# A nanobody against ferrous iron transport protein A

The surface covered by this nanobody is a patch of strands and adjoining loops on ferrous iron transport protein A from an unclassified Hymenobacter. It mixes hydrophobic side chains with glutamates and exposed backbone. All structures and changes in binding described here come from computation, and none has been measured.

Target: MRRPTQRLLAELEVGERGTLAAVKDTSAPFLQYLDKVGLPLGATLNVLGRIEFDNSLEVCIDDERTVLLSAEVGRNLFTTEV

Starting nanobody: QVQLVESGGGLVQPGGSLRLSCVASGFAIRYYQTNWFRQAPGKEREFVAGVLARTGITYYADSVKGRFTVSRDDAKNTVYLQMNSLKPEDTGVYYCKRPDRRLRGDLWGQGTQVTVSS

In silico complex, binder last:
Amino acid sequence: MRRPTQRLLAELEVGERGTLAAVKDTSAPFLQYLDKVGLPLGATLNVLGRIEFDNSLEVCIDDERTVLLSAEVGRNLFTTEV
Amino acid sequence: QVQLVESGGGLVQPGGSLRLSCVASGFAIRYYQTNWFRQAPGKEREFVAGVLARTGITYYADSVKGRFTVSRDDAKNTVYLQMNSLKPEDTGVYYCKRPDRRLRGDLWGQGTQVTVSS
């Protein structure tokens, strides 16, 4: 049985969804940031848009709340298929 | 069937204004990011401006910032590009674009010609 494929949130295309499975940067400041924006493990992430020149991501969390995340944040969030 | 149709292009003098429309059919525009691109003769398509799906945040290429404004009217299923203080270098075919999940790339309109000339 193969393990689920993990992709960084920043690697998802617009229109793709993923489940937040792990965090790459485990530093206290980054984890506190995730708590503040409401990004818990197991959250469903739907990529709604990407700003062309800086790759910021418009992401809908649990189909409830939409935030803009930097490309750097997106490179620190591992997702699995929903 | 899904499509985007641009309109509002034309011939205008330098310093003039035009408002382009991008009308969506077969899907609700508010669920998708919409970008405007332009292509001058002999050049590659270049990004102009866009609007995000839910947040409605707008963003602009440096060459048009302060002169162009994107807006979206969900009731009319339309994205607008207001172009002010037009310059000859703004001449080109203007396209609106929506992401298409995978395959053949994005969904593009057919384009509308903008010509800025004295």

Numbering is sequential along each chain, without an antibody scheme. At the start, the binder's CDR2 loop lies against target Leu48, Gly49, Ile51, Phe53, Glu58 and Thr66, while CDR3 meets Val14, Gly15 and Glu16. CDR1 and the framework reach the target's stretch from Gly49 to Glu52. Each variant is built from and compared with the reference, the best design up to that point.

## 1. Tyr31 to Asp

The interaction between the target and the Asp31 variant is predicted to benefit. This CDR1 position makes no lasting contact with the target as either tyrosine or aspartate, so any effect of the smaller, negative side chain is probably indirect. The variant becomes the reference.

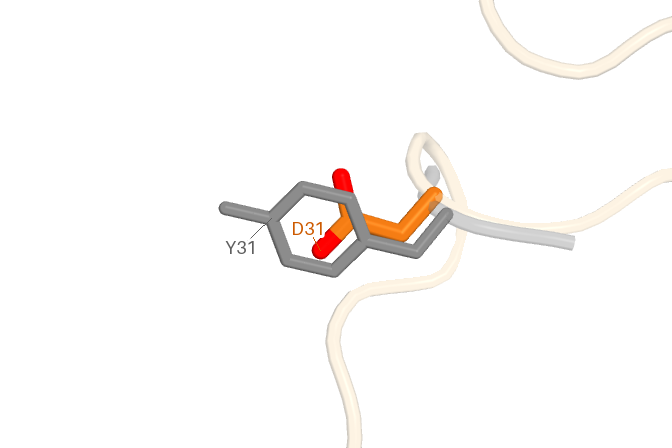
Binder Tyr31 to Asp, with the old side chain gray and the new one orange; target residues, blue in these close-ups, are too distant to appear here. Throughout, dashed lines are the polar contacts of just the one model drawn; the text goes by what most predictions agree on, which may be fewer bonds.

## 2. Arg101 to Val

The modelled interface after Arg101 to Val is plausibly less stable. In CDR3, the arginine rests against target Gly15 and Glu16, whereas valine reaches only Gly15. A long, positive side chain probably suits this acidic spot better than a short hydrophobic one. Arg101 stays.

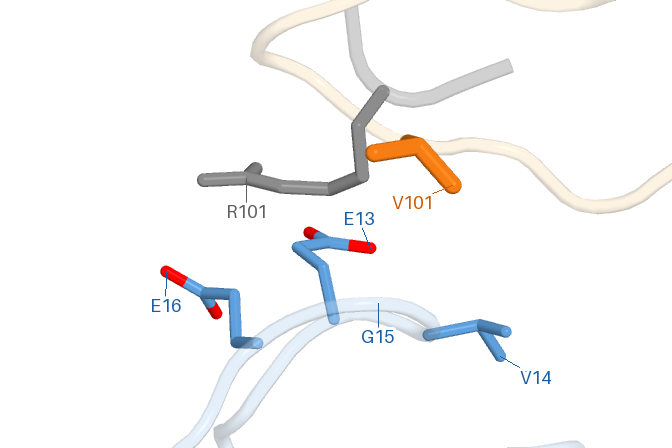
Binder Arg101 to Val beside target Glu13, Val14, Gly15 and Glu16.

## 3. Leu52 to His

For predicted binding to the target, Leu52 to His is strongly detrimental. This CDR2 leucine packs against target Gly49, Ile51 and Glu58, and the histidine variant cannot be placed reliably. A flat, polar ring may fit poorly beside the hydrophobic Ile51.

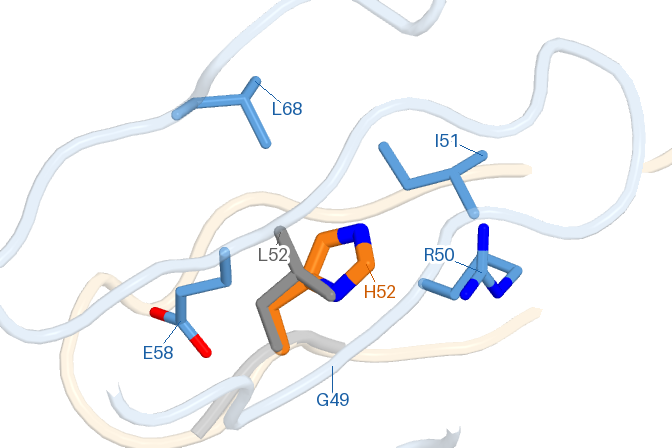
Binder Leu52 to His, overlaid on the reference pose, with target Gly49, Ile51 and Glu58.

## 4. Leu52 to Gly

Binding after Leu52 to Gly is expected to be much weaker. Again no dependable complex emerges. Glycine removes the side chain that covered target Gly49 and Ile51, probably leaving a gap and loosening the loop. Leu52 stays.

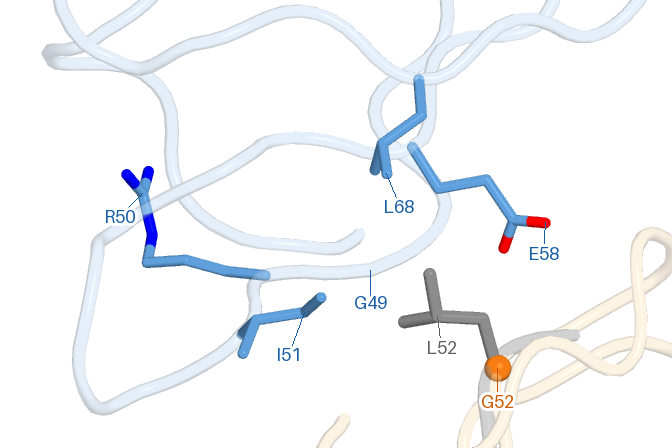
Binder Leu52 to Gly, superimposed on the reference pose, near target Gly49, Ile51 and Glu58.

## 5. Arg54 to Thr

In the Thr54 variant, the computed interaction with the target is greatly weakened. Arg54, in CDR2, lies against target Leu48 and Thr66 while its backbone hydrogen-bonds to Glu58. The variant's position is uncertain, but threonine plausibly lacks the reach to replace that packing. The mutation is dropped.

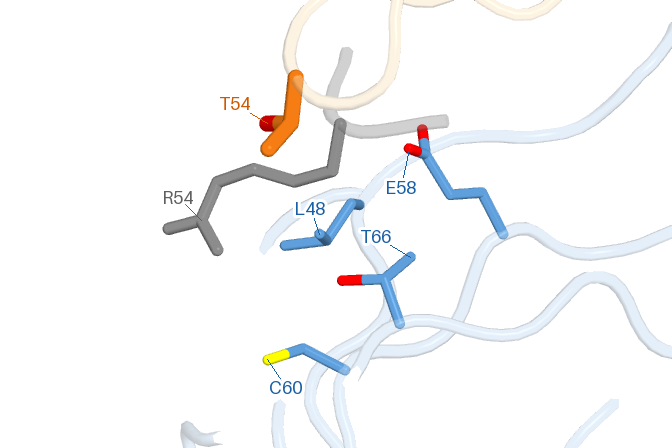
Binder Arg54 to Thr among target Leu48, Glu58, Cys60 and Thr66.

## 6. Tyr32 to Gly

The Gly32 variant is predicted to bind the target worse. Neither residue at this CDR1 position touches the target consistently, so contacts do not explain the loss. The tyrosine, which is retained, may help hold the binder's loops in shape.

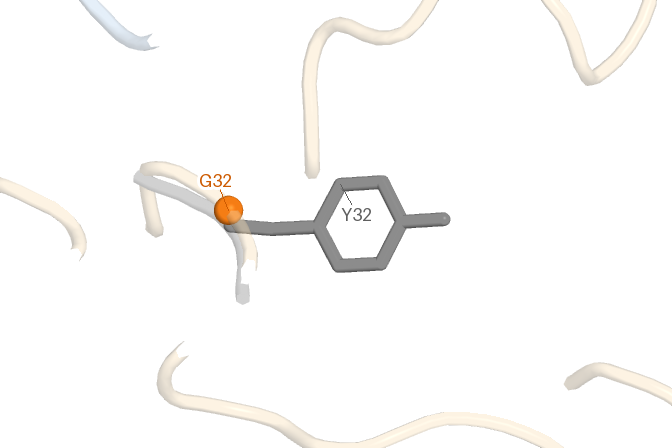
Binder Tyr32 to Gly, with no target residue close enough to draw.

## 7. Pro99 to Leu

The predicted interaction between the target and the Leu99 variant suffers badly. Pro99, in CDR3, sits against target Val14, and with leucine the binder has no well-defined placement. Leucine is also hydrophobic, but it is bulkier and lacks the ring that restrains the backbone.

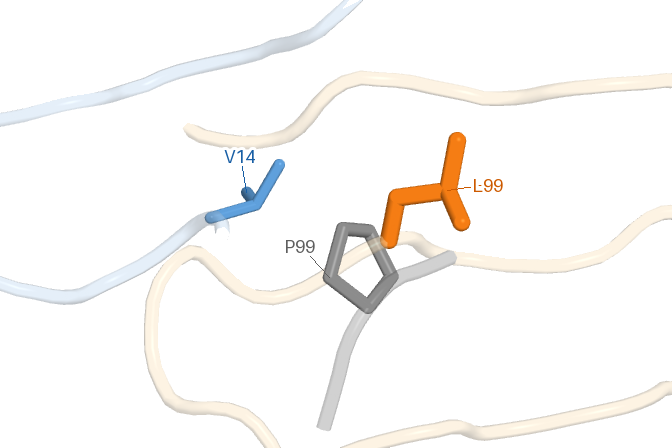
Binder Pro99 to Leu, laid onto the reference pose, beside target Val14.

## 8. Pro99 to Ala

With Pro99 changed to Ala, the computed interface is plausibly less stable. The loss is smaller than with leucine, though the placement is again unreliable. Since both a larger and a smaller residue lose ground, proline's shape or rigidity may be what counts near target Val14. Pro99 stays.

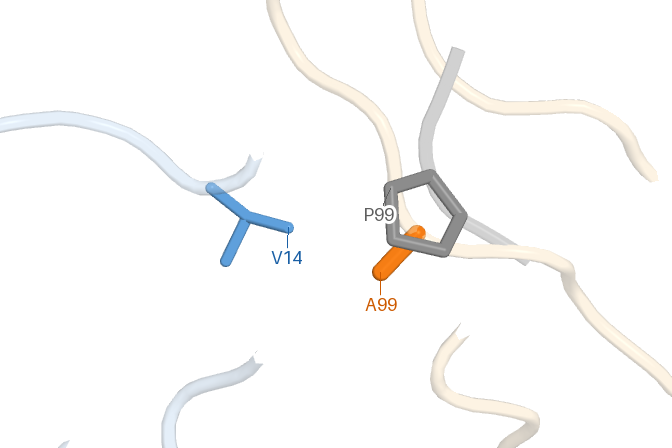
Binder Pro99 to Ala next to target Val14.

## 9. Gly56 to Arg

For binding to the target, Gly56 to Arg is predicted to be beneficial. This CDR2 position only grazes target Glu58, before and after. A positive charge near an acidic surface could help at a distance, but no new contact confirms this. The reference now carries Asp31 and Arg56.

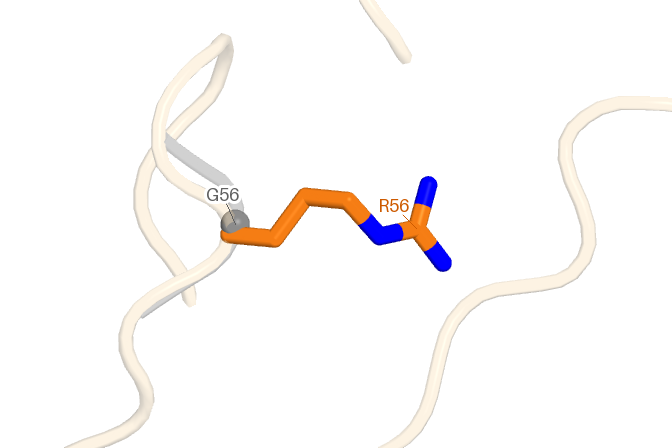
Binder Gly56 to Arg, with no target residue near enough to show.

## 10. Arg54 to Thr, alongside Arg56

Predicted binding after Arg54 to Thr is much weaker in this background too. This time the contacts can be read: threonine keeps the backbone hydrogen bond to target Glu58 and the packing on Thr66, but loses Leu48. Binder Arg101 gains a contact with target Glu13, which does not compensate. This suggests that arginine's reach to Leu48 matters.

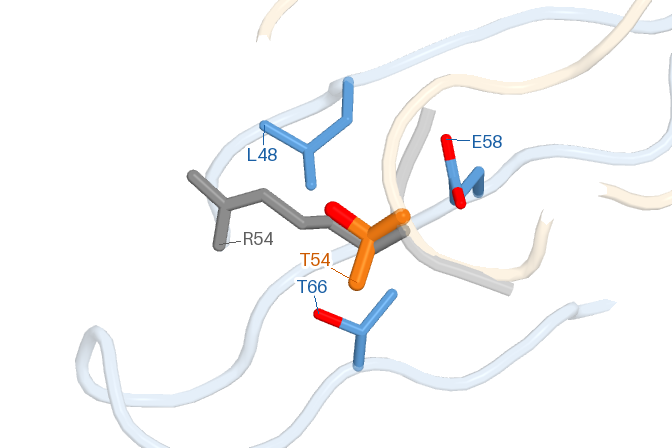
Binder Arg54 to Thr with target Leu48, Glu58 and Thr66.

## 11. Arg54 to Phe

In the Phe54 variant, the modelled interaction with the target is sharply weakened. No trustworthy arrangement replaces the arginine's contacts with target Leu48, Thr66 and Glu58. Hydrophobic bulk alone appears insufficient, and the site may need arginine's flexibility, its charge or both. Arg54 stays.

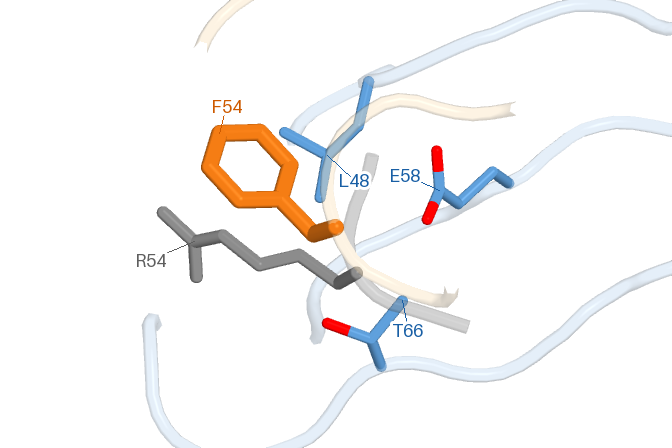
Binder Arg54 to Phe near target Leu48, Glu58 and Thr66.

## 12. Leu52 to Asn

The Asn52 variant is expected to bind the target far worse. Like the histidine and glycine variants, it finds no convincing position. Asparagine is close to leucine in size but polar, which suggests that the patch by target Gly49 and Ile51 needs hydrophobic cover. The leucine is kept.

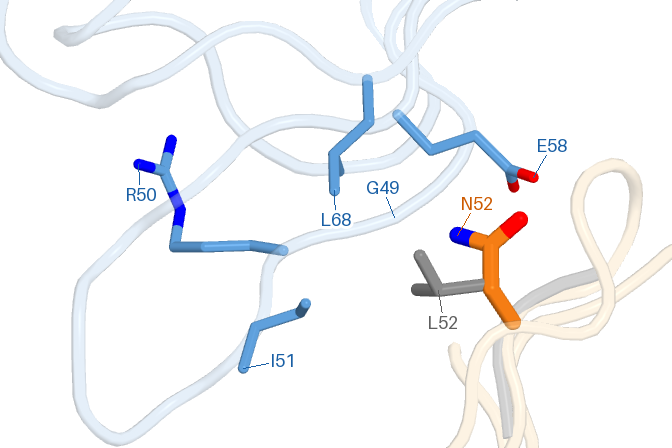
Binder Leu52 to Asn, overlaid on the reference pose, with target Gly49, Ile51 and Glu58.

## 13. Ala53 to Arg

The computed interaction between the target and the Arg53 variant suffers severely. Ala53, in CDR2, hydrogen-bonds to target Glu58 through its backbone, and the variant cannot be positioned with confidence. Although arginine complements glutamate in charge, its bulk may prevent this close approach.

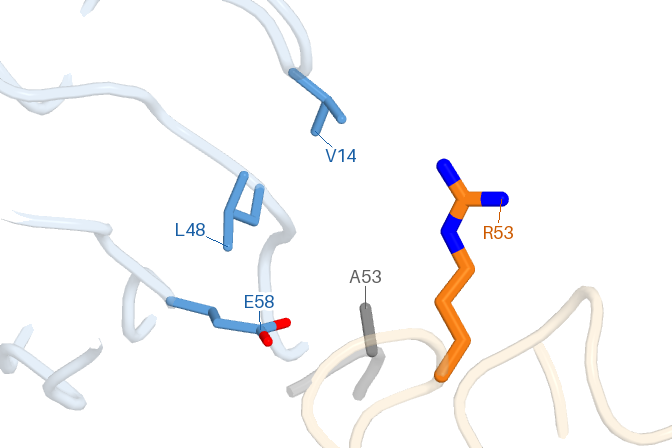
Binder Ala53 to Arg among target Val14, Leu48 and Glu58.

## 14. Ile57 to Phe

The modelled interface after Ile57 to Phe is plausibly as stable as before. In CDR2, the isoleucine leans on target Leu68, and phenylalanine keeps that contact while also reaching Ile51. Either hydrophobic residue seems to fit, but the added contact brings no clear gain. The reference keeps Ile57.

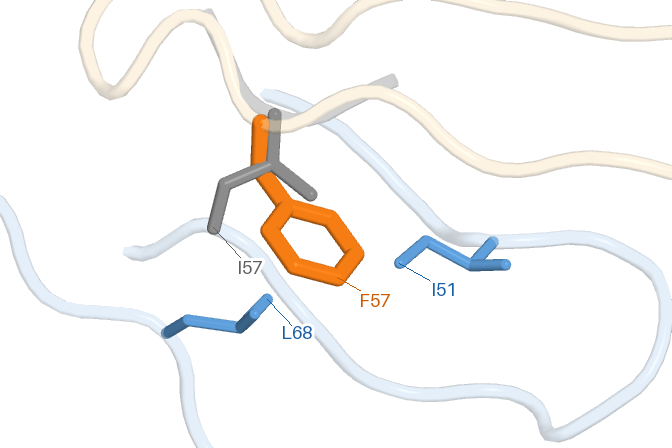
Binder Ile57 to Phe beside target Ile51 and Leu68.

## 15. Ala53 to Tyr

For predicted binding, Ala53 to Tyr is highly detrimental. As with arginine, the complex is poorly defined. These chemically different residues are both large, pointing to limited room where the binder's backbone meets target Glu58. Ala53 stays.

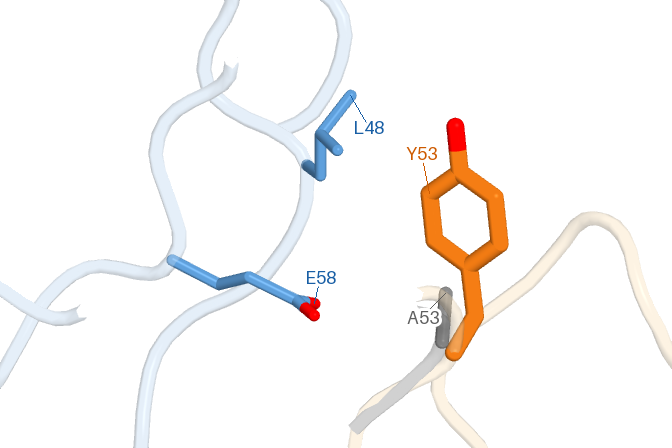
Binder Ala53 to Tyr near target Leu48 and Glu58.

## 16. Asp100 to Pro

Binding after Asp100 to Pro is predicted to be stronger. The CDR3 aspartate has no persistent target contact, and proline only brushes Val14, but contacts shift around it. Binder Arg102 gains a backbone-to-backbone hydrogen bond with target Val14 and packs against Gly15, while binder Thr55 reaches target Val67. Binder Gln33 gives up its packing on target Gly49, and Pro99 its packing on Val14.

Proline may set CDR3 in a shape that presents Arg102 to the target, and removing a negative charge near an acidic patch could also help. The mutation is kept.

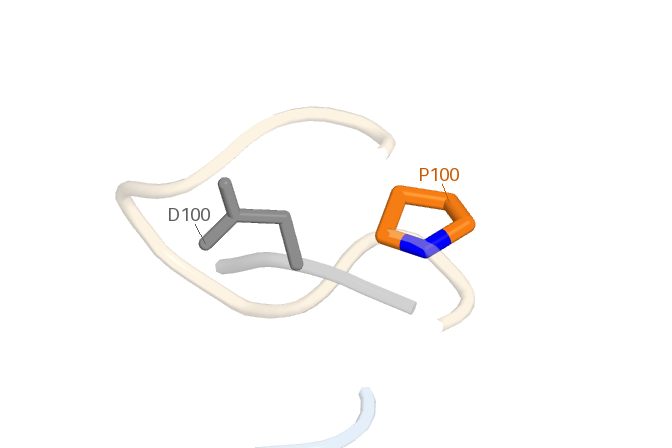
Binder Asp100 to Pro, with the old binder laid onto the new pose and no target residue close enough to draw.

## What the target wants from a binder

The best design overall combines Asp31, Arg56 and Pro100. It is predicted to bind far better than the starting nanobody, with moderate confidence in the modelled interface.

Final nanobody: QVQLVESGGGLVQPGGSLRLSCVASGFAIRDYQTNWFRQAPGKEREFVAGVLARTRITYYADSVKGRFTVSRDDAKNTVYLQMNSLKPEDTGVYYCKRPPRRLRGDLWGQGTQVTVSS

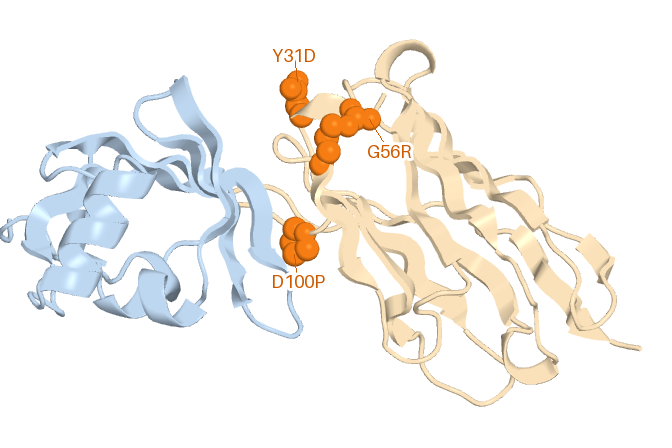
The final complex, with the target pale blue, the binder pale orange and the side chains that differ from the start as orange spheres.

The predictions favor preserving the core of CDR2: hydrophobic Leu52 against target Ile51, small Ala53, and long, flexible Arg54 across target Leu48 and Thr66. The backbones of binder residues 53 to 55, along with the Thr55 side chain, hydrogen-bond to target Glu58. Position 57 accepts isoleucine or phenylalanine against target Leu68.

In CDR3, they favor prolines at 99 and 100 and arginine at 101. Binder Arg102 pairs with the backbone of target Val14 and forms a salt bridge with Glu16. Binder Phe47 and Tyr59 cover target Phe53, and Gln33 hydrogen-bonds to the backbone of target Arg50, although none of these four binder positions is tested by mutation.

The predictions weigh against polar residues or glycine at binder position 52, bulk at 53, short or aromatic replacements at 54, and glycine at 32. The computed gains all come from positions that hardly touch the target, so changes beside the main contacts look more promising than replacing them.